Design review of a 63-residue minibinder against an AraC family regulator

The target is an AraC family transcriptional regulator from Pseudomonadota, and the sequence used may be a single domain of it.

Target sequence: QLYGGNAALLEGFFEQQLQRCGRAAMVNRLFEVVMIQVLRQLMEGGEMRGGLFAGLGHPRLRLALVAMHEAPAQSWTLEDLAEVAGMSRSVFAASFREAMGTTPGQYLQGWRVGLAQQALRQGRPLKRIADDVGYGSEAALSRAFKAHTGQSPREWRGQARAGAG
Starting binder sequence: PTAADILQDIKQFTPDKANELARKLRSGEVSTLGNFLNFVADMKEDFTAFMNERLDAMEAEAQ

Structure prediction before any mutation:
Amino acid sequence: QLYGGNAALLEGFFEQQLQRCGRAAMVNRLFEVVMIQVLRQLMEGGEMRGGLFAGLGHPRLRLALVAMHEAPAQSWTLEDLAEVAGMSRSVFAASFREAMGTTPGQYLQGWRVGLAQQALRQGRPLKRIADDVGYGSEAALSRAFKAHTGQSPREWRGQARAGAG
Amino acid sequence: PTAADILQDIKQFTPDKANELARKLRSGEVSTLGNFLNFVADMKEDFTAFMNERLDAMEAEAQ
Repeated sequence: QLYGGNAALLEGFFEQQLQRCGRAAMVNRLFEVVMIQVLRQLMEGGEMRGGLFAGLGHPRLRLALVAMHEAPAQSWTLEDLAEVAGMSRSVFAASFREAMGTTPGQYLQGWRVGLAQQALRQGRPLKRIADDVGYGSEAALSRAFKAHTGQSPREWRGQARAGAG
Repeated sequence: PTAADILQDIKQFTPDKANELARKLRSGEVSTLGNFLNFVADMKEDFTAFMNERLDAMEAEAQ
């Protein structure tokens, strides 16, 4: 769609966008195209049949994933998530692990840490980030962050691509 | 570099990143939405640097 036989059209679009939108806006729009093509290649290669993307495609597990994504700071229990998914607790736990390869609790921690990484890239202070993603203290965030990334938030920010935006 | 040169380089960037993400999905390094979104953020940083370098070079040649 956006490459191959349409190279001339893509070149025209590229030059028009450079003239109309400025460099930063054009680069961002081109990145969106790149991301779509990356996802299409993964779909064609079958890489979305398991894990995260399998869970998002599952009619019941998706409900629990969306709930956690939308309210990361909420104190989700296994029972809460199972109820959201419309499943018994034991069936939910087994189904989630089978599809996702991890537990719902580990998944939620990973989601919260991912949100924290994004906030760190934006230069937000750790105390504020901890509150926003559902940790009761900067120390609690730091422990979860290190468990999932191997580094403290401070170490990660010092080595990371933060501030490149 | 011309606009055509830059578009050709983008064509190589895309499958390289798709292959990298595929590896990380298979290994479990990318297993949560958080891991995925951080891969996307890293990729965006890489793409932005890649594009700015080429656009700078294109502007220098136009002088």

Every structure and every verdict on binding below is computed from a modelled interface, not measured.

The first design changes four positions on the binder's helix 2: N38Q, K44H, T48I and F50L. Recognition of the target is predicted to be about equal to that of the reference, here the starting design. In the reference, the N38 side chain hydrogen-bonds to the target's Q117 and to the backbone of its G114; Q38 gives up both and only grazes R121. H44 keeps K44's contact with the target's F31 and adds a hydrogen bond to N28. I48 touches V27 more lightly than T48 did, and position 50 makes no lasting contact either way. The new bond at 44 may offset the losses at 38, but the four mutations cannot be separated. The starting design stays the reference.

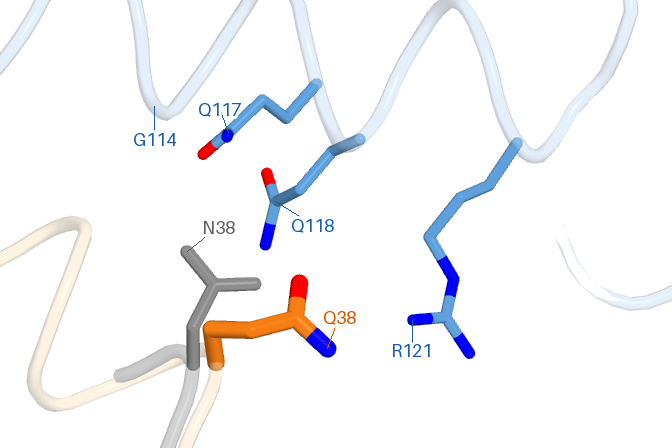
N38Q on the binder, old side chain gray and new one orange, with the target's G114, Q117, Q118 and R121 in blue. The close-ups each come from a single predicted structure, whose polar contacts are dashed; the text goes by what most predictions agree on, which may be fewer bonds.

The next design combines R26K on helix 1, T32W in the loop between the helices and L55W on helix 2. With R26K/T32W/L55W, the binder likely ranks far below the reference. In the reference, R26 forms a salt bridge with the target's E47, T32 rests against Y107 and G110, and L55 sits among F14, R23 and M26. The variant's modelled pose is too uncertain to say what replaces these contacts. Two bulky tryptophans may be hard to fit where smaller side chains sat, though the model cannot show which mutation matters. The reference is unchanged.

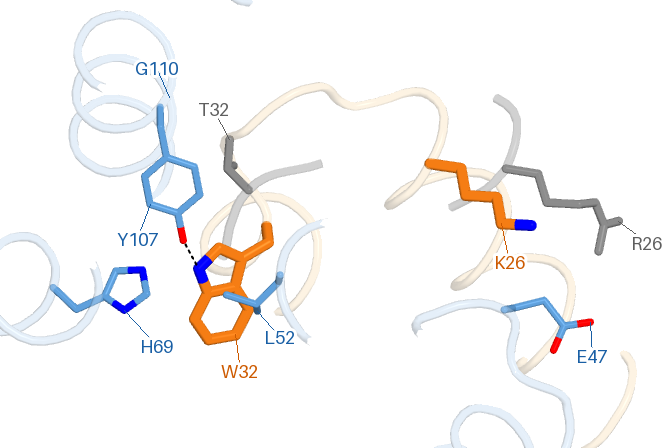
T32W and R26K on the binder, near the target's E47, L52, H69, Y107 and G110.

A18P, in the middle of helix 1, is then tried with N52E and E59I on helix 2. The overall complex is predicted to be more loosely bound than the reference. P18 still touches the target's V38 and Q41, but its neighbors suffer: F13 loses V34, T14 loses Q37 and N19 loses its hydrogen bond to Q41. On helix 2, E52 gains a salt bridge and a backbone hydrogen bond to R23, while I59 gives up E59's salt bridge to the same arginine. N38 also picks up a hydrogen bond to R121. Proline fits poorly inside a helix, which may explain the losses around position 18, but the three mutations came together. The starting design remains the reference.

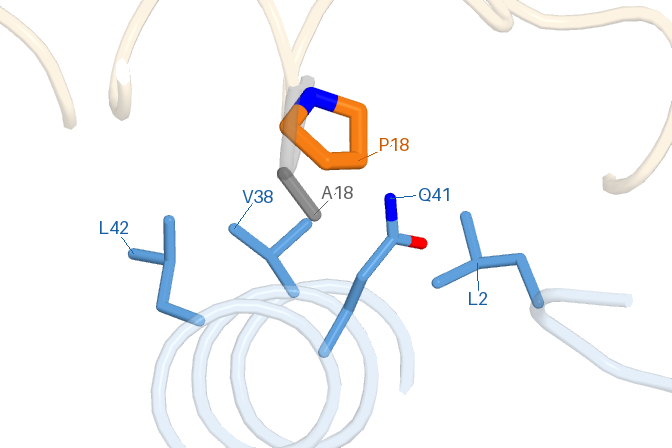
A18P on binder helix 1, with the target's L2, V38, Q41 and L42.

The following design carries T14I on helix 1, G34Y near the start of helix 2 and M43F further along it. In the T14I/G34Y/M43F variant, recognition of the target is predicted to improve on the reference. G34 had only light contact with the target's W111, G114 and G110; Y34 lies firmly against W111 and G114 and hydrogen-bonds to R121. I14 keeps Q37 and adds V38, and F43 keeps F31 and M35 and adds V34. Some contacts of I6, F13 and A18 are lost. Larger side chains probably cover more of the target's surface here, but the gain belongs to the three mutations jointly. This design becomes the reference.

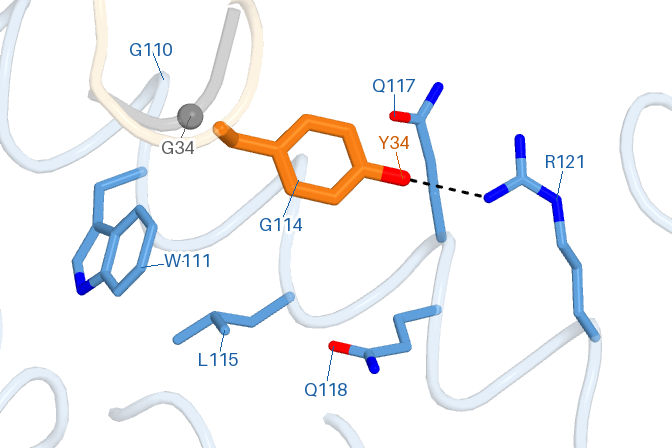
G34Y on binder helix 2, with the target's G110, W111, G114, L115, Q117, Q118 and R121.

L7F, near the start of helix 1, is tried alone. With L7F, the binder likely ranks alongside the reference. L7 has no lasting contact in the reference, whereas F7 reaches the target's L10 and E11, and L55 on helix 2 gains L18. The extra contacts do not lift the prediction, and the model does not show why. The reference stays as it was.

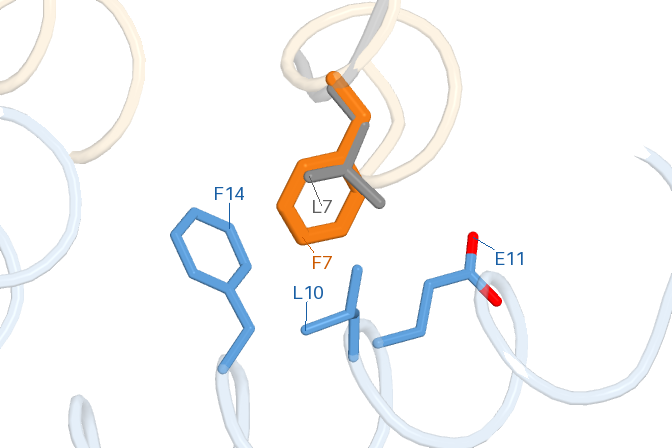
L7F on binder helix 1, with the target's L10, E11 and F14.

D56Q, late on helix 2, is another single mutation. The overall complex is predicted to be about as tightly bound as the reference. D56 forms a salt bridge with the target's R23; the uncharged Q56 only grazes it. Y34 gains a side-chain hydrogen bond to the backbone of G114. E59 also pairs with R23 in the reference, which may make the charge at 56 partly redundant. The reference does not change.

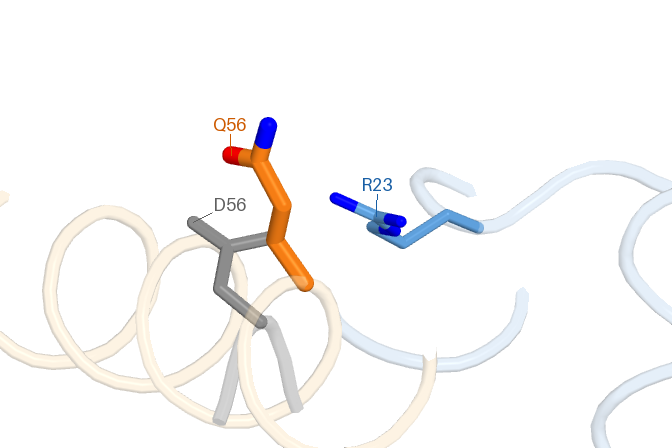
D56Q on binder helix 2, beside the target's R23.

The next design returns to the start of helix 2 with Y34P alone. In the Y34P variant, recognition of the target is predicted to be poorer than in the reference. P34 still touches the target's W111 and G114 but loses Y34's hydrogen bond to R121. Next to it, L33 loses its backbone hydrogen bond to Y107, while L7 gains L10 and F14. The likeliest reason is the loss of these polar contacts, since the nonpolar contact at 34 survives. Y34 stays in the reference.

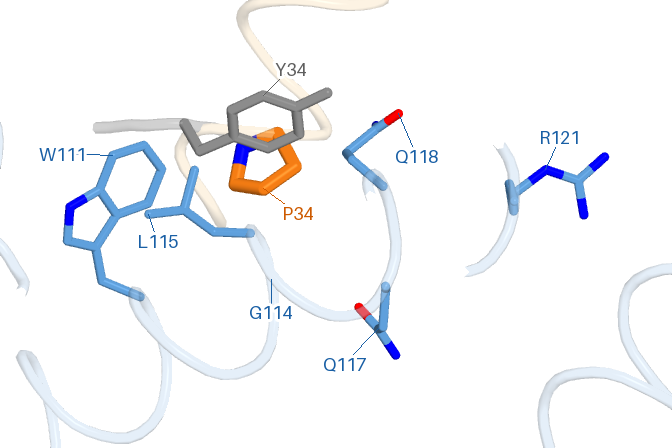
Y34P on binder helix 2, with the target's W111, G114, L115, Q117, Q118 and R121.

P15A and A22L on helix 1 are combined with L33I at the start of helix 2. With P15A/A22L/L33I, the binder likely ranks far below the reference. Position 15 brushes the target's Q41 before and after, and L22 adds L42 to A22's contact with E47. I33 keeps W111 and gains L52, but loses H69 and the backbone hydrogen bond to Y107. Y34 also loses its bond to R121, and K17 its contact with V38, despite gains at L7, I14 and D42. The disturbed polar contacts at 33 and 34 may weigh most, though no single mutation can be blamed. The reference is kept.

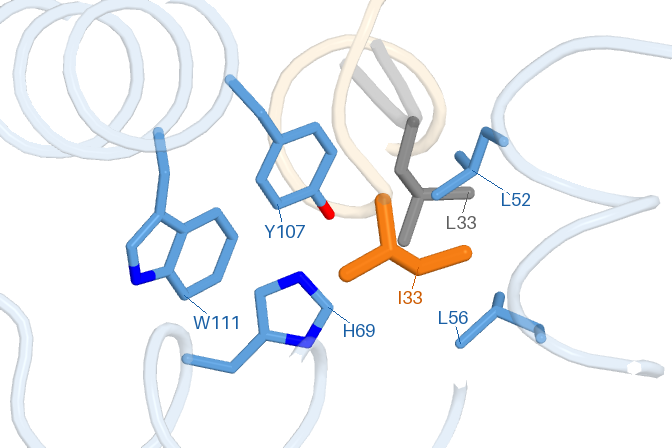
L33I on binder helix 2, with the target's L52, L56, H69, Y107 and W111.

Four helix 2 mutations come next: Y34L, V40T, K44R and E59Q. The overall complex is predicted to be more loosely bound than the reference. L34 touches the target's W111, G114, L115 and Q118 but cannot replace the hydrogen bond to R121. T40 has a weaker hold on F31 and M35 than V40. R44 keeps F31 and adds a hydrogen bond to N28, while Q59 swaps a salt bridge with R23 for a hydrogen bond. L33 loses W111 and its backbone bond to Y107, though I6 and L7 gain contacts. Wider nonpolar contact at 34 apparently does not make up for the combined losses. The reference holds.

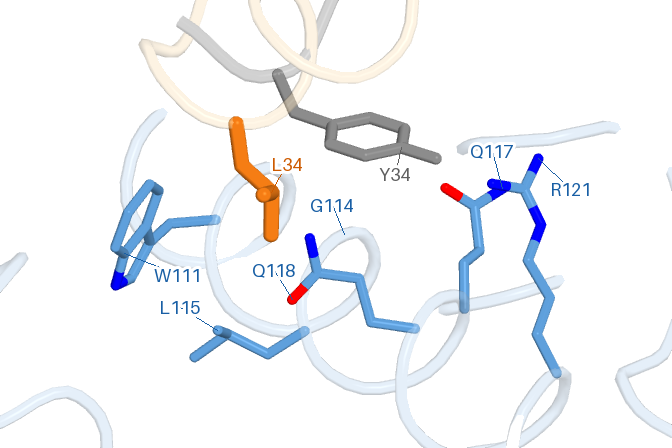
Y34L on binder helix 2, with the target's W111, G114, L115, Q117, Q118 and R121.

L7F appears again, now with T48S, L55F and M58L on helix 2. In the L7F/T48S/L55F/M58L variant, recognition of the target is predicted to improve on the reference. F55 keeps L55's contacts with the target's R23 and M26 and adds V27. S48 touches V27 more lightly than T48, positions 7 and 58 have no lasting contact before or after, and K17 loses V38. The broader aromatic side chain at 55 is the clearest local gain, but the credit stays shared among the four. This design becomes the reference.

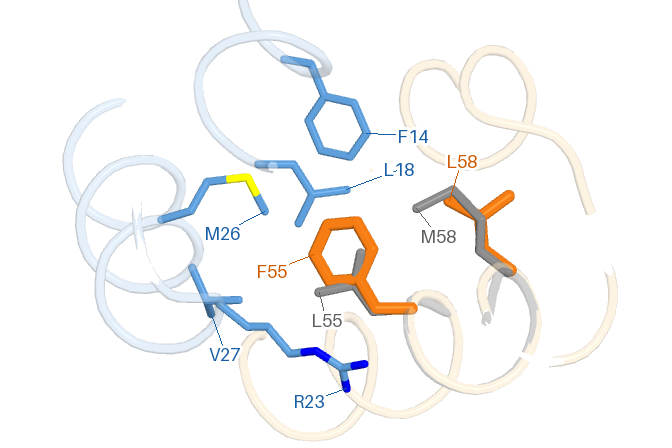
L55F and M58L on binder helix 2, with the target's F14, L18, R23, M26 and V27.

The next design joins K11I on helix 1 to F43Y, K44N and E59D on helix 2. With K11I/F43Y/K44N/E59D, the binder likely ranks far below the reference. Position 11 has no lasting contact in either model. Y43 keeps the target's F31, V34 and M35 and adds V38, N44 still meets F31, and D59 still pairs with R23. The one listed loss is N52's backbone hydrogen bond to R23. That seems too little to explain so large a drop, although Y43 does bring a polar hydroxyl into a nonpolar patch. The reference stands.

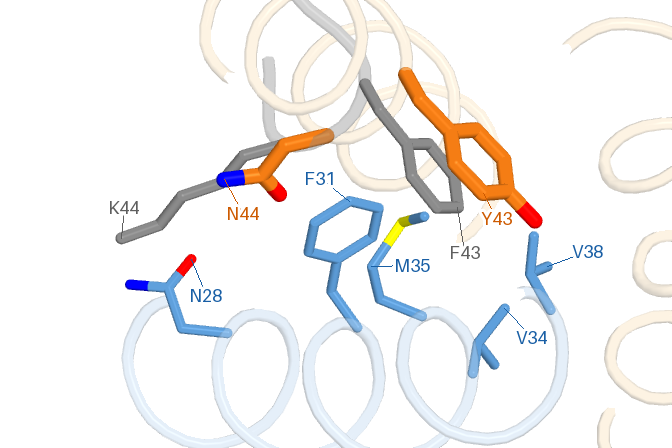
F43Y and K44N on binder helix 2, with the target's N28, F31, V34, M35 and V38.

A22K, on helix 1, is tried alone. The overall complex is predicted to be more loosely bound than the reference. Both A22 and K22 lie against the target's E47, and no salt bridge is modelled for the lysine despite its opposite charge. The contacts do not explain the loss. A22 remains in the reference.

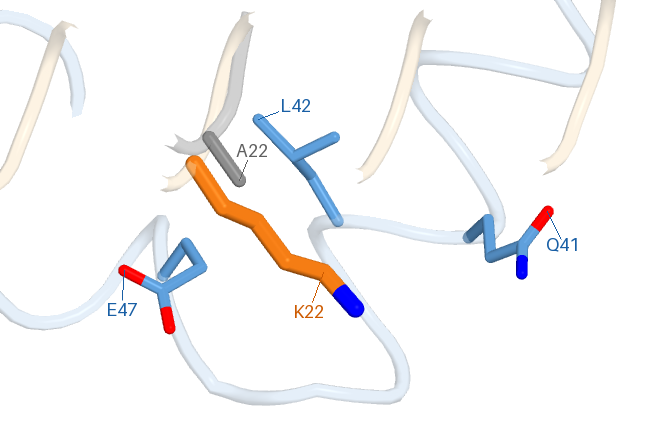
A22K on binder helix 1, with the target's Q41, L42 and E47.

Y34V is another single mutation at the start of helix 2. In the Y34V variant, recognition of the target is predicted to be much poorer than in the reference. V34 still touches the target's W111 and G114, but both side-chain hydrogen bonds of Y34 disappear, one to R121 and one to the backbone of G114. A3 gains E11 at the far end of the interface. Valine has no polar group to replace the tyrosine hydroxyl, the probable reason for the drop. Y34 is retained.

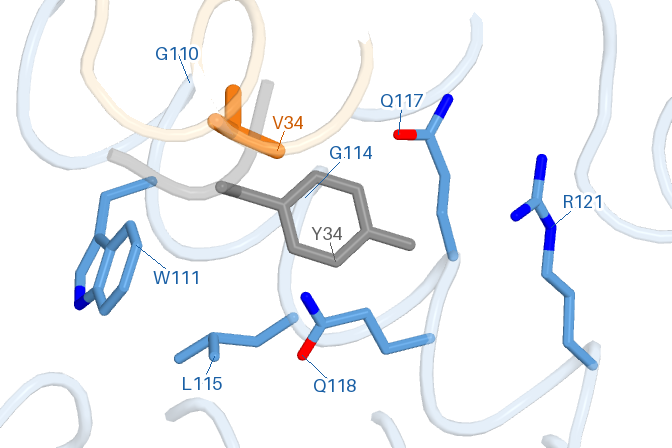
Y34V on binder helix 2, with the target's G110, W111, G114, L115, Q117, Q118 and R121.

V40S, in the middle of helix 2, is also tested alone. With V40S, the binder likely ranks below the reference. V40 sits against the target's F31 and M35, and S40 only skims them. A small polar side chain probably suits this nonpolar pair less well than valine. The reference keeps V40.

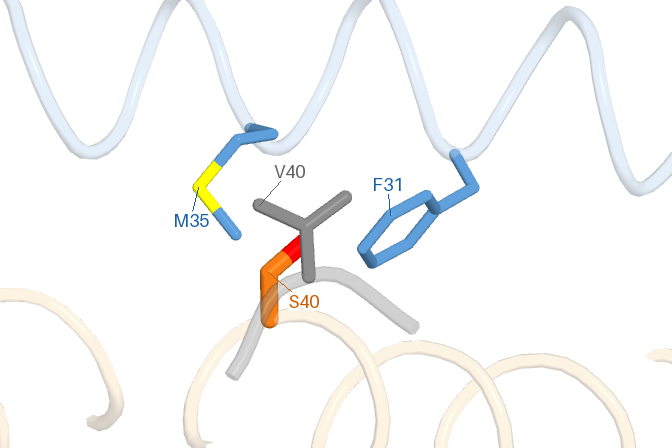
V40S on binder helix 2, with the target's F31 and M35.

L33I returns on helix 2, this time with F47L and N52S. The overall complex is predicted to be much more loosely bound than the reference. I33 keeps the target's H69 and W111 and gains L52, but the backbone hydrogen bond to Y107 is lost. L47 holds L30 and F31 but drops V27 and V34, and S52 loses N52's backbone bond to R23. New contacts from F7 and F43 do not compensate. The smaller, non-aromatic side chain at 47 probably covers less of the nonpolar surface, though the three effects are not separated. The reference is unchanged.

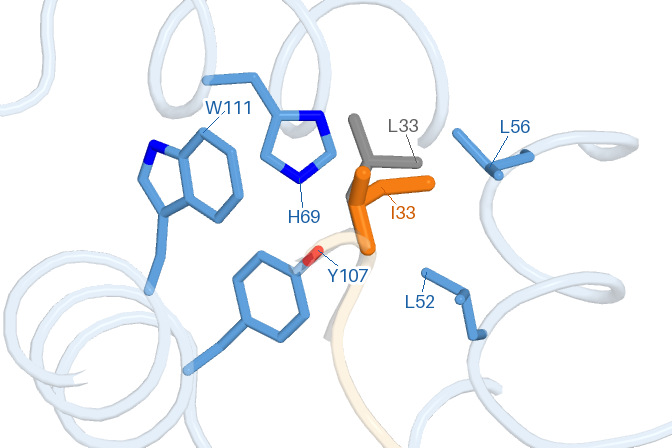
L33I on binder helix 2, with the target's L52, L56, H69, Y107 and W111.

L25N on helix 1 is combined with L33M, Y34F and F43D on helix 2. In the L25N/L33M/Y34F/F43D variant, recognition of the target is predicted to be much poorer than in the reference. N25 trades the target's L42 and F53 for M48 and a hydrogen bond to the backbone of G50. M33 keeps all of L33's contacts. F34 loses W111 and both hydrogen bonds, and D43 keeps only F31 of the three residues F43 touched. Putting a charge at 43, among nonpolar residues, is a likely part of the cost, but only a part. The reference remains in place.

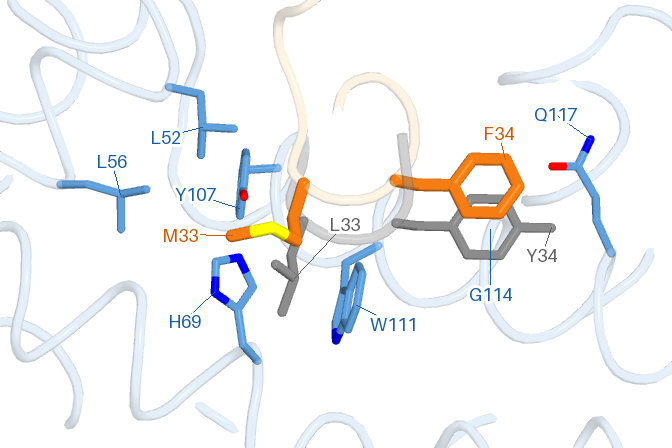
Y34F and L33M on binder helix 2, with the target's L52, L56, H69, Y107, W111, G114 and Q117.

N35E, beside Y34 on helix 2, is tried alone. With N35E, the binder likely ranks above the reference. N35 has no lasting contact, and E35 only grazes the target's H148. A negative charge near a histidine may help a little, but so light a contact leaves the gain largely unexplained. This design becomes the reference.

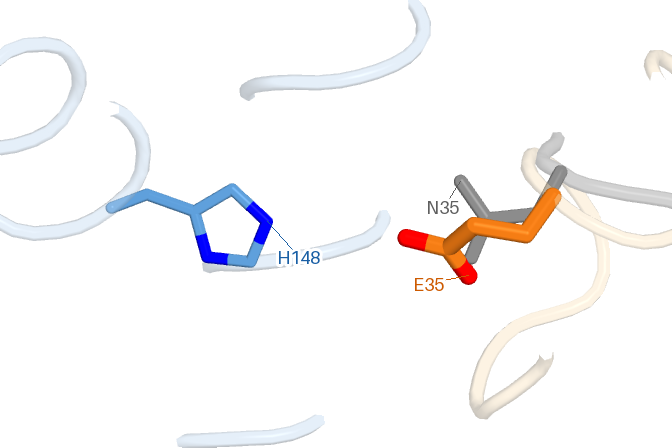
N35E on binder helix 2, beside the target's H148.

F13Y and K17L on helix 1 are joined with F36L and N52H on helix 2. The overall complex is predicted to be much more loosely bound than the reference. Y13 loses F13's light touch on the target's V34, while L17 keeps V38. L36 keeps F53 and gains L52 but gives up M35 and L39, and H52 keeps the backbone bond to R23 and adds side-chain contact. V40 also loses M35. Leucine's smaller reach at 36 may contribute, but the bundle hides each mutation's share. The reference is again unchanged.

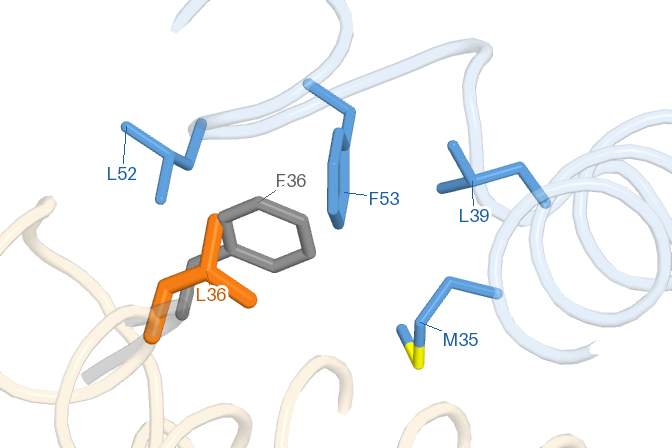
F36L on binder helix 2, with the target's M35, L39, L52 and F53.

The best design overall is therefore the one that adds N35E to the earlier gains. It differs from the start by L7F, T14I, G34Y, N35E, M43F, T48S, L55F and M58L, and is predicted to bind far better than the starting design.

Final binder sequence: PTAADIFQDIKQFIPDKANELARKLRSGEVSTLYEFLNFVADFKEDFSAFMNERFDALEAEAQ

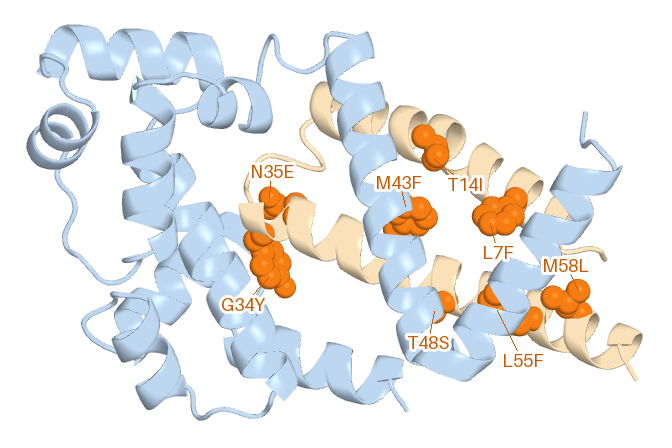
The whole final complex, target pale blue and binder pale orange, with the side chains that differ from the start as orange spheres.

For this target, the predictions favor a binder whose helix 2 carries most of the interface. Position 34 gives the clearest lesson: it wants tyrosine, which combines contact with W111 and G114 with a hydrogen bond to R121. Proline and valine each do worse alone, and leucine and phenylalanine appear only in weaker combinations. Position 40 wants a nonpolar side chain against F31 and M35; serine alone costs binding, and threonine points the same way within a group. Phenylalanine looks best at 43, 47 and 36, and is favored at 55, but those positions were only tested in combinations. L33 is worth keeping for its contacts with H69 and W111 and its backbone bond to Y107; both designs with isoleucine there lose that bond and fare far worse. Around R23, acidic residues at 56 and 59 suit the charge, yet glutamine at 56 is tolerated. On helix 1, L25 suits L42 and F53, R26 pairs with E47, and A22 is better left small than changed to lysine. Glutamate at 35 is favored for reasons the contacts barely show. The predictions advise against polar or charged side chains in the F31, V34 and M35 patch and, more tentatively, against proline within helix 1 and tryptophan at 32 or 55.